Engineer: What is the target, and where on it does the binder sit?

Analyst: The target is an RNA polymerase sigma-70 factor of the ECF subfamily, from Flavobacteriaceae; the chain shown may be only one domain of it. Sigma factors help bacterial RNA polymerase recognize promoters. The site is a helical surface with two characters. Leu30, Phe34, Phe63, Ile64 and Trp67 of the target offer greasy, partly aromatic surface, while Asp31, Glu56, Glu57, Asp60 and Asp61 make much of the rest acidic. Structures and outcomes here are all computed, read from predicted complexes judged at the interface, and none is measured.

Engineer: Here are the starting sequences.
Target: MKIKSIRHSVIPSEDLFLFEQIQEGDTKALDVFFKKYYDKLCRFGVLFESNIHVIEEKVDDVFIQLWSNRDQLNKIKNPKSYIYAILKNDLLRIKNNYQTRPLQNDDQLNSSSLYPSIEDEIIANEQKEINKNVIKNVLESIPKRTRQIFEMSRIDGFKYKEISELLDITPKTVENHIGLALRHISSNVSKLK
Starting binder, a 63-residue minibinder: MKTKEERIAAYRQSFEQAREFIRYLREDGSYSPLERSVIRTRERKALASGDPEVIAAFREAVA

Modelled complex:
Amino acid sequence: MKIKSIRHSVIPSEDLFLFEQIQEGDTKALDVFFKKYYDKLCRFGVLFESNIHVIEEKVDDVFIQLWSNRDQLNKIKNPKSYIYAILKNDLLRIKNNYQTRPLQNDDQLNSSSLYPSIEDEIIANEQKEINKNVIKNVLESIPKRTRQIFEMSRIDGFKYKEISELLDITPKTVENHIGLALRHISSNVSKLK
Amino acid sequence: MKTKEERIAAYRQSFEQAREFIRYLREDGSYSPLERSVIRTRERKALASGDPEVIAAFREAVA
């Protein structure tokens, strides 16, 4: 049978390599994988949970589960999608099971500085002298769900099909959100010239 | 609403899982970034409960 050495001809094989090392018991590989994905998972978790402390706890749980089940990692063809799906499911299960959330966690957190943001990426990649306030205003004009889907594509590197599967929406809906985000950004950033 | 005993038991289980994980990964005697994150999130959870029995259970688990 012909197998496909496929989606990993360029960059993606790093994650599969890390999974192979983790399966062999390499704790340093787990550390690398944790550092690579921790902030990305926390940002993704905001789609499902408003309490950042709950998100951070459940992100840790993803890696604890990964390590506990490390003998099975050779069965996972897409490590990134796998850990995102675990987090989504854990956060959705909490909403079904918990009645109350600690209010101190929400009140103690000013979340604007906790995660890498699309604003910082745009400034770093596109314009040397873009005013940060203008970029913030442009991105705030984008609906929250559209902005988050855009971030999944541009920051987290998900393909439209992967976003579609993670969020349980059609690939066309993903495409429409990305297009809307790009139109907003292009229209408003061009005014900065 | 869960009873007080059920809540405390759930916290203890969470802390024991963290302790077993940390112990398993401490081959060189230091905490990895993941271990430090787990300790931090569990401590925060214990403190946010506002329950002295939960806080004591956490401190016992990480001692």
How does this binder meet the site?

Analyst: With two helices. On helix 1, binder Phe21, Tyr24 and Leu25 lie against target Trp67. On helix 2, binder Leu34 meets the greasy patch, Val38 sits by target Asp60 and Ile64, and Arg42, Arg44 and Lys45 form salt bridges with target acids.

Engineer: Start with helix 2. What is the expected binding outcome of L34F?

Analyst: Probably diminished binding, so the starting design stays the best design so far. Binder Leu34 packs against target Leu30, Phe34 and Phe63. The model cannot place Phe34 of the binder with confidence. The larger aromatic ring may simply be too bulky for this spot.

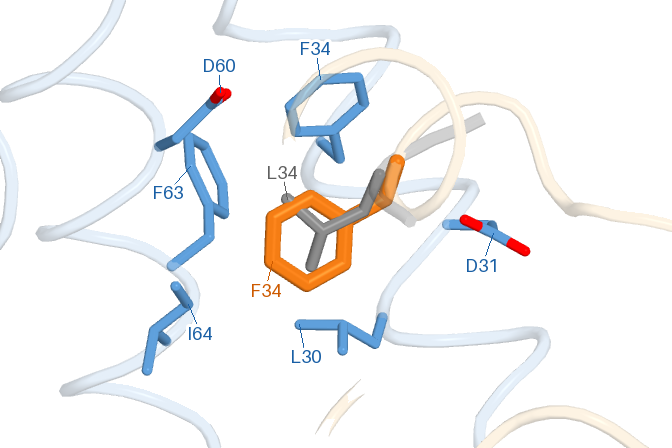
Close-up of L34F, old side chain gray and new one orange, with target Leu30, Asp31, Phe34, Asp60, Phe63 and Ile64 in blue. Throughout, dashed lines are the polar contacts of just the one model drawn; the text counts only contacts that most of the models share.

Engineer: Now helix 1. If S14D were made, would you call the result a stronger or weaker binder?

Analyst: Stronger, by prediction, and the change is carried forward. Binder Ser14 makes only marginal contact with target Glu57. Asp14 places a negative charge near target Glu57 and Asp61, which are also negative. That should be unfavorable, so the contacts don't explain the gain.

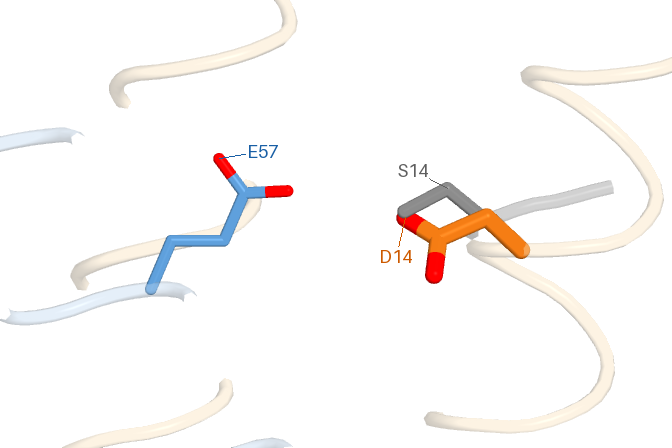
Close-up of S14D, old side chain gray and new one orange, with target Glu57 in blue.

Engineer: Choose one label for S32F, in the loop between the helices: beneficial, detrimental, or neutral.

Analyst: Detrimental, by prediction; the design with S14D remains the best. Binder Ser32 only grazes target Asp31, and Phe32 finds no lasting contact with the target at all. Binder Asp28 gains a hydrogen bond to target Thr27, but that does not rescue the design. A large greasy ring without a partner is a likely cost.

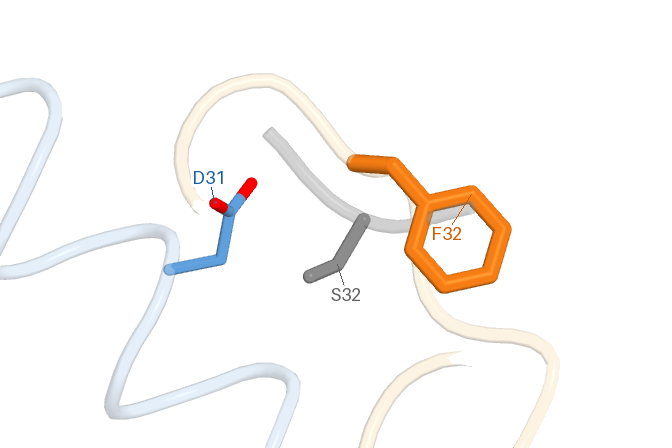
Close-up of S32F, old side chain gray and new one orange, with target Asp31 in blue.

Engineer: Back to position 34. What is the expected binding outcome of L34V?

Analyst: Probably improved binding, so Val34 joins Asp14 in the best design so far. Binder Leu34 touches target Leu30, Phe34 and Phe63; Val34 keeps the two phenylalanines and gives up Leu30. Elsewhere, binder Gln17 now packs against target Ile64, while binder Pro33 loses its contact with target Asp31. Val is smaller but still greasy, which may suit this spot better.

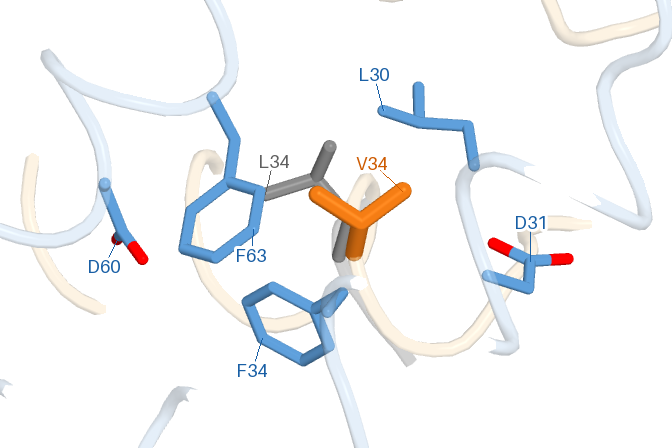
Close-up of L34V, old side chain gray and new one orange, with target Leu30, Asp31, Phe34, Asp60 and Phe63 in blue.

Engineer: With Val34 in place, if S32F were made again, would you call the result a stronger or weaker binder?

Analyst: Weaker, and by a wide margin in the prediction; it is not kept. In this design binder Ser32 hydrogen-bonds to target Asp31. Phe32 replaces that with packing against target Thr27 and Asp31, and binder Gln17 loses target Ile64, though binder Pro33 regains Asp31. A greasy ring is probably a poor exchange for a polar group beside an acid.

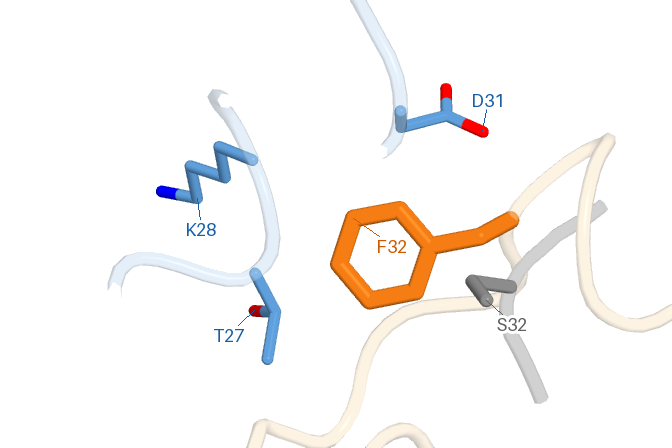
Close-up of S32F in the design carrying Val34, old side chain gray and new one orange, with target Thr27, Lys28 and Asp31 in blue.

Engineer: Choose one label for R40Y, on helix 2: beneficial, detrimental, or neutral.

Analyst: Detrimental, and strongly so in the prediction; Arg40 stays. Binder Arg40 forms a salt bridge with target Glu56, whereas Tyr40 hardly reaches that residue. Tyrosine carries no positive charge to pair with the acid, which probably accounts for much of the loss.

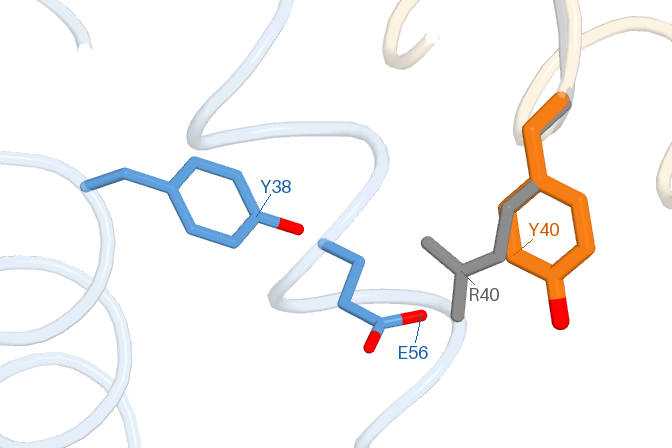
Close-up of R40Y, old side chain gray and new one orange, with target Tyr38 and Glu56 in blue.

Engineer: What about its neighbor along the helix? What is the expected binding outcome of R42F?

Analyst: Probably much diminished binding, so the best design so far is unchanged. Binder Arg42 forms a salt bridge with target Asp61. Phe42 has no position the model trusts, and it cannot replace the charge. Losing a positive group on this acidic side of the site is the likely reason.

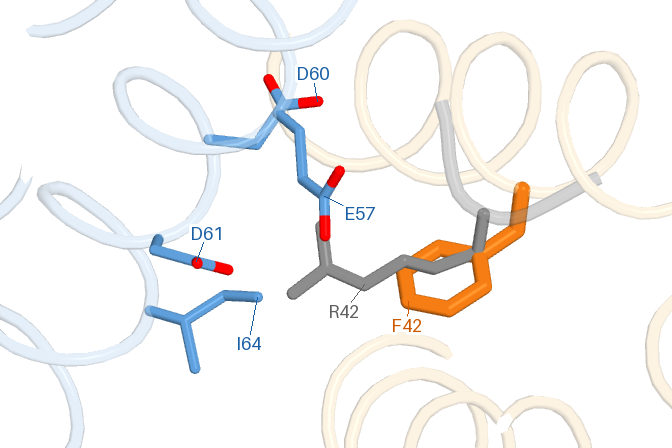
Close-up of R42F, old side chain gray and new one orange, with target Glu57, Asp60, Asp61 and Ile64 in blue.

Engineer: If V38S were made, also on helix 2, would you call the result a stronger or weaker binder?

Analyst: Far weaker, by prediction, and Val38 stays. Binder Val38 packs against target Asp60 and Ile64, and its backbone hydrogen-bonds to Asp60. Ser38 keeps only slight contact with either. The model also loses binder Gln17 on target Ile64 and the salt bridge from binder Arg40 to target Glu56. Serine is smaller and more polar, so it probably fills the space beside Ile64 poorly.

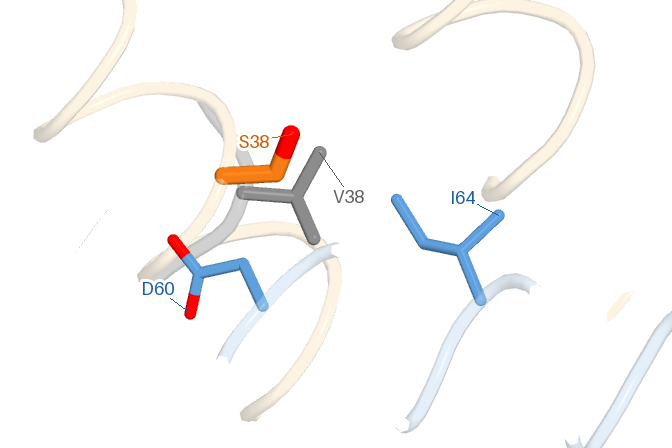
Close-up of V38S, old side chain gray and new one orange, with target Asp60 and Ile64 in blue.

Engineer: On helix 1, choose one label for Y24D: beneficial, detrimental, or neutral.

Analyst: Beneficial, by prediction, and the best design so far now carries Asp14, Asp24 and Val34. Binder Tyr24 lies against target Trp67, and Asp24 still touches it. Around the loop, binder Pro33 packs on target Asp31 and the backbone of binder Val34 hydrogen-bonds to that same residue, while binder Ser32 loses its hydrogen bond there. Swapping an aromatic for an acid beside a tryptophan is not an obvious gain, and these mixed contacts don't settle why it helps.

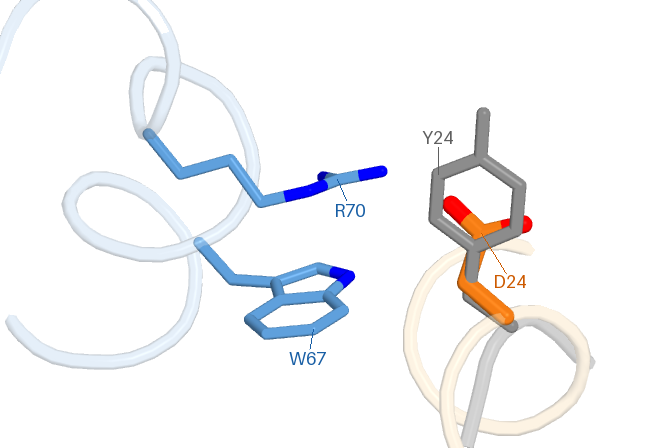
Close-up of Y24D, old side chain gray and new one orange, with target Trp67 and Arg70 in blue.

Engineer: The loop has shifted its contacts, so I'd ask once more: what is the expected binding outcome of S32F?

Analyst: Probably diminished binding, and Ser32 is retained. Binder Ser32 now only skims target Asp31, while Phe32 packs on target Thr27, Lys28 and Asp31. Binder Asp28 also gains a hydrogen bond to Thr27, and Val34 packs on Asp31. Against that, binder Leu25 lets go of target Leu30 and Trp67. The ring gains polar and charged neighbors while greasy contact is lost elsewhere, which may be why the extra touching doesn't pay.

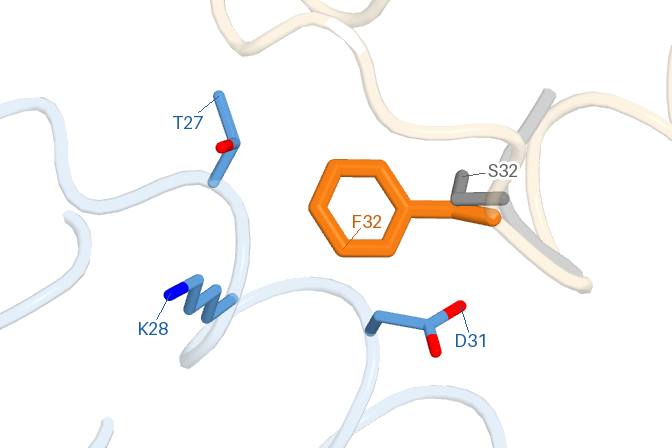
Close-up of S32F in the design carrying Asp24, old side chain gray and new one orange, with target Thr27, Lys28 and Asp31 in blue.

Engineer: Take Leu25 itself, on helix 1. If L25M were made, would you call the result a stronger or weaker binder?

Analyst: Neither; the predicted binding is comparable to before, and Leu25 is kept. Both side chains pack on target Thr27, Leu30 and Trp67, and binder Ser32 picks up a hydrogen bond to target Asp31. Leucine and methionine are both greasy and similar in size, so a similar result is reasonable.

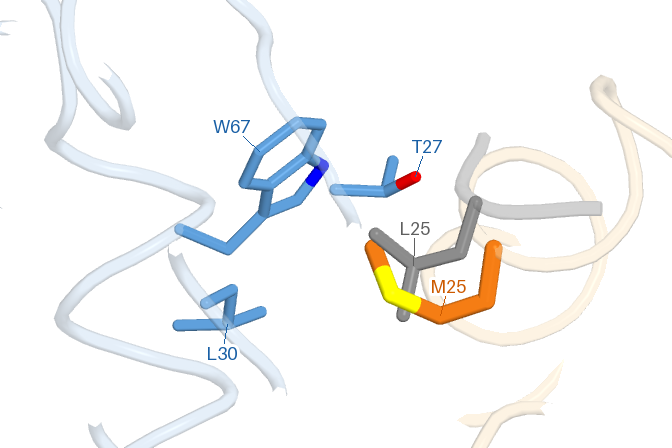
Close-up of L25M, old side chain gray and new one orange, with target Thr27, Leu30 and Trp67 in blue.

Engineer: Choose one label for F21Y, one helical turn earlier: beneficial, detrimental, or neutral.

Analyst: Detrimental, with a large predicted loss; Phe21 stays. Binder Phe21 packs on target Leu30, Ile64 and Trp67. Tyr21 keeps Ile64 and adds Ser68, but gives up the other two. Binder Val34 gains packing on Leu30 yet loses its backbone hydrogen bond to target Asp31. Tyrosine's added hydroxyl is polar, and it probably sits badly in such greasy surroundings.

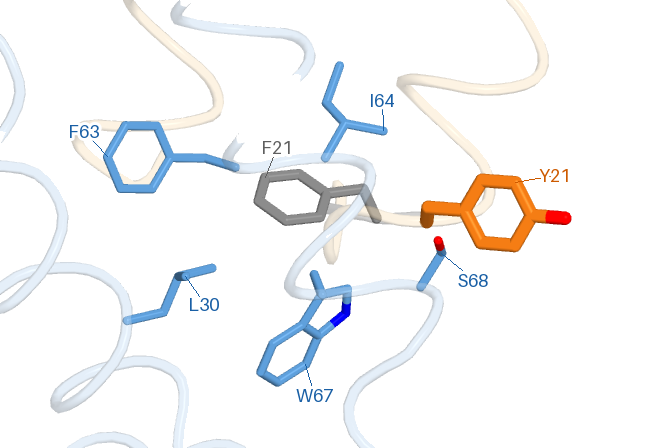
Close-up of F21Y, old side chain gray and new one orange, with target Leu30, Phe63, Ile64, Trp67 and Ser68 in blue.

Engineer: Tyrosine failed at position 40 in the model. What is the expected binding outcome of R40A?

Analyst: Probably much diminished binding, so Arg40 remains. The salt bridge from binder Arg40 to target Glu56 disappears, Ala40 makes no stable contact with the target, and the whole predicted pose shifts. Alanine is small and uncharged, so with both replacements the missing positive charge is the likely common cause.

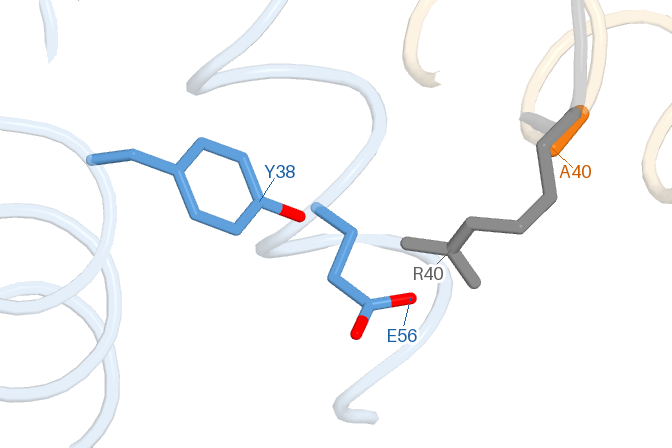
Close-up of R40A, old side chain gray and new one orange, with target Tyr38 and Glu56 in blue.

Engineer: If S30G were made in the loop, would you call the result a stronger or weaker binder?

Analyst: Neither; it is predicted to be comparable to before, and Ser30 is kept. Neither Ser30 nor Gly30 of the binder has a lasting contact with the target, so there is little at the interface for the change to disturb.

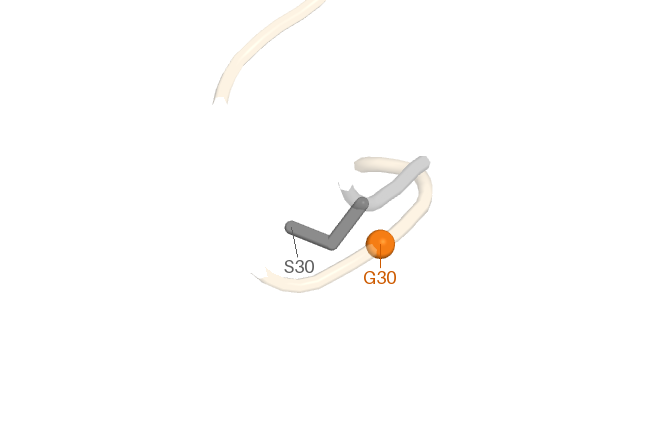
Close-up of S30G, old side chain gray and new one orange, with no target residue close enough to be drawn.

Engineer: Return to position 25. Choose one label for L25I: beneficial, detrimental, or neutral.

Analyst: Neutral, by prediction, and Leu25 stays. Ile25 keeps binder Leu25's packing on target Thr27 and Trp67 but not on Leu30. Binder Ser32 gains a hydrogen bond to target Asp31, while the backbone of binder Val34 loses its own. Another greasy side chain of similar size seems to serve equally well here.

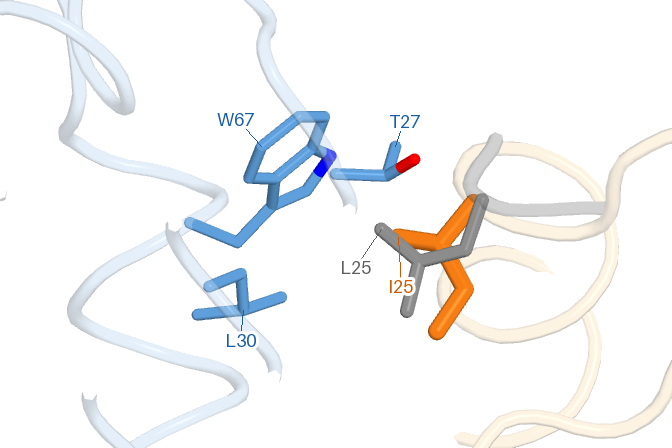
Close-up of L25I, old side chain gray and new one orange, with target Thr27, Leu30 and Trp67 in blue.

Engineer: What is the expected binding outcome of Q17M, on helix 1?

Analyst: Probably unchanged binding, so Gln17 is kept. Binder Gln17 packs on target Ile64, and Met17 makes only faint contact with it. A greasier side chain might be expected to favor isoleucine, but here it gains no ground.

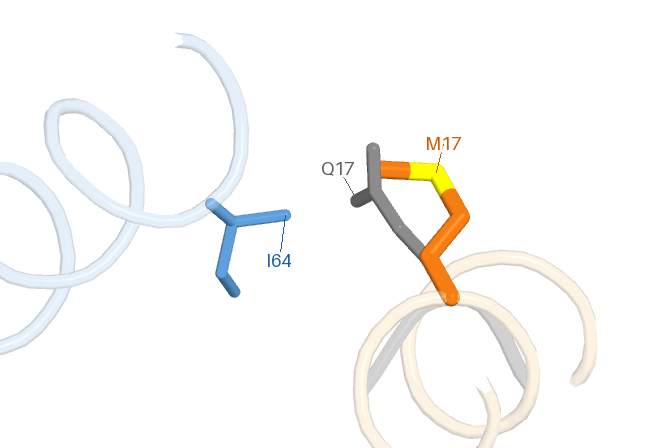
Close-up of Q17M, old side chain gray and new one orange, with target Ile64 in blue.

Engineer: Which design comes out best overall?

Analyst: The one carrying S14D + L34V + Y24D, predicted to be far better than the starting design, with a confidently modelled interface. Whether it really binds is unknown.
Final binder: MKTKEERIAAYRQDFEQAREFIRDLREDGSYSPVERSVIRTRERKALASGDPEVIAAFREAVA

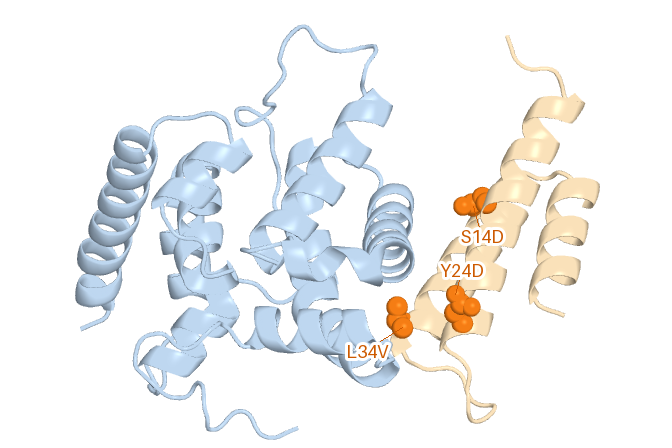
The whole final complex, target pale blue and binder pale orange, with the side chains that differ from the start shown as orange spheres.

Engineer: So what does this target want from a binder?

Analyst: The predictions favor greasy side chains facing its greasy patch and positive ones facing its acids. At binder position 21, they favor phenylalanine over tyrosine, against target Leu30, Ile64 and Trp67. Position 25 accepts leucine, methionine or isoleucine. Position 34 favors valine over leucine, and leucine over phenylalanine, so modest size matters there. Position 38 favors valine over serine, beside target Asp60 and Ile64.

On the acidic side, the predictions favor keeping Arg40 for target Glu56 and Arg42 for target Asp61. Binder Arg44 and Lys45 also form salt bridges, with Glu56 and Glu57, but no change tests them.

What to avoid is phenylalanine at position 32, which is predicted to hurt in every background tried, even when it gains contacts. More touching is not always better binding. Positions 17 and 30 tolerate the single change tried at each.

Asp14 and Asp24 deserve caution. Each is favored when changed alone, but the contacts don't explain why, and Asp14 even sits near target acids. They are better treated as results for this binder than as a rule to add negative charge.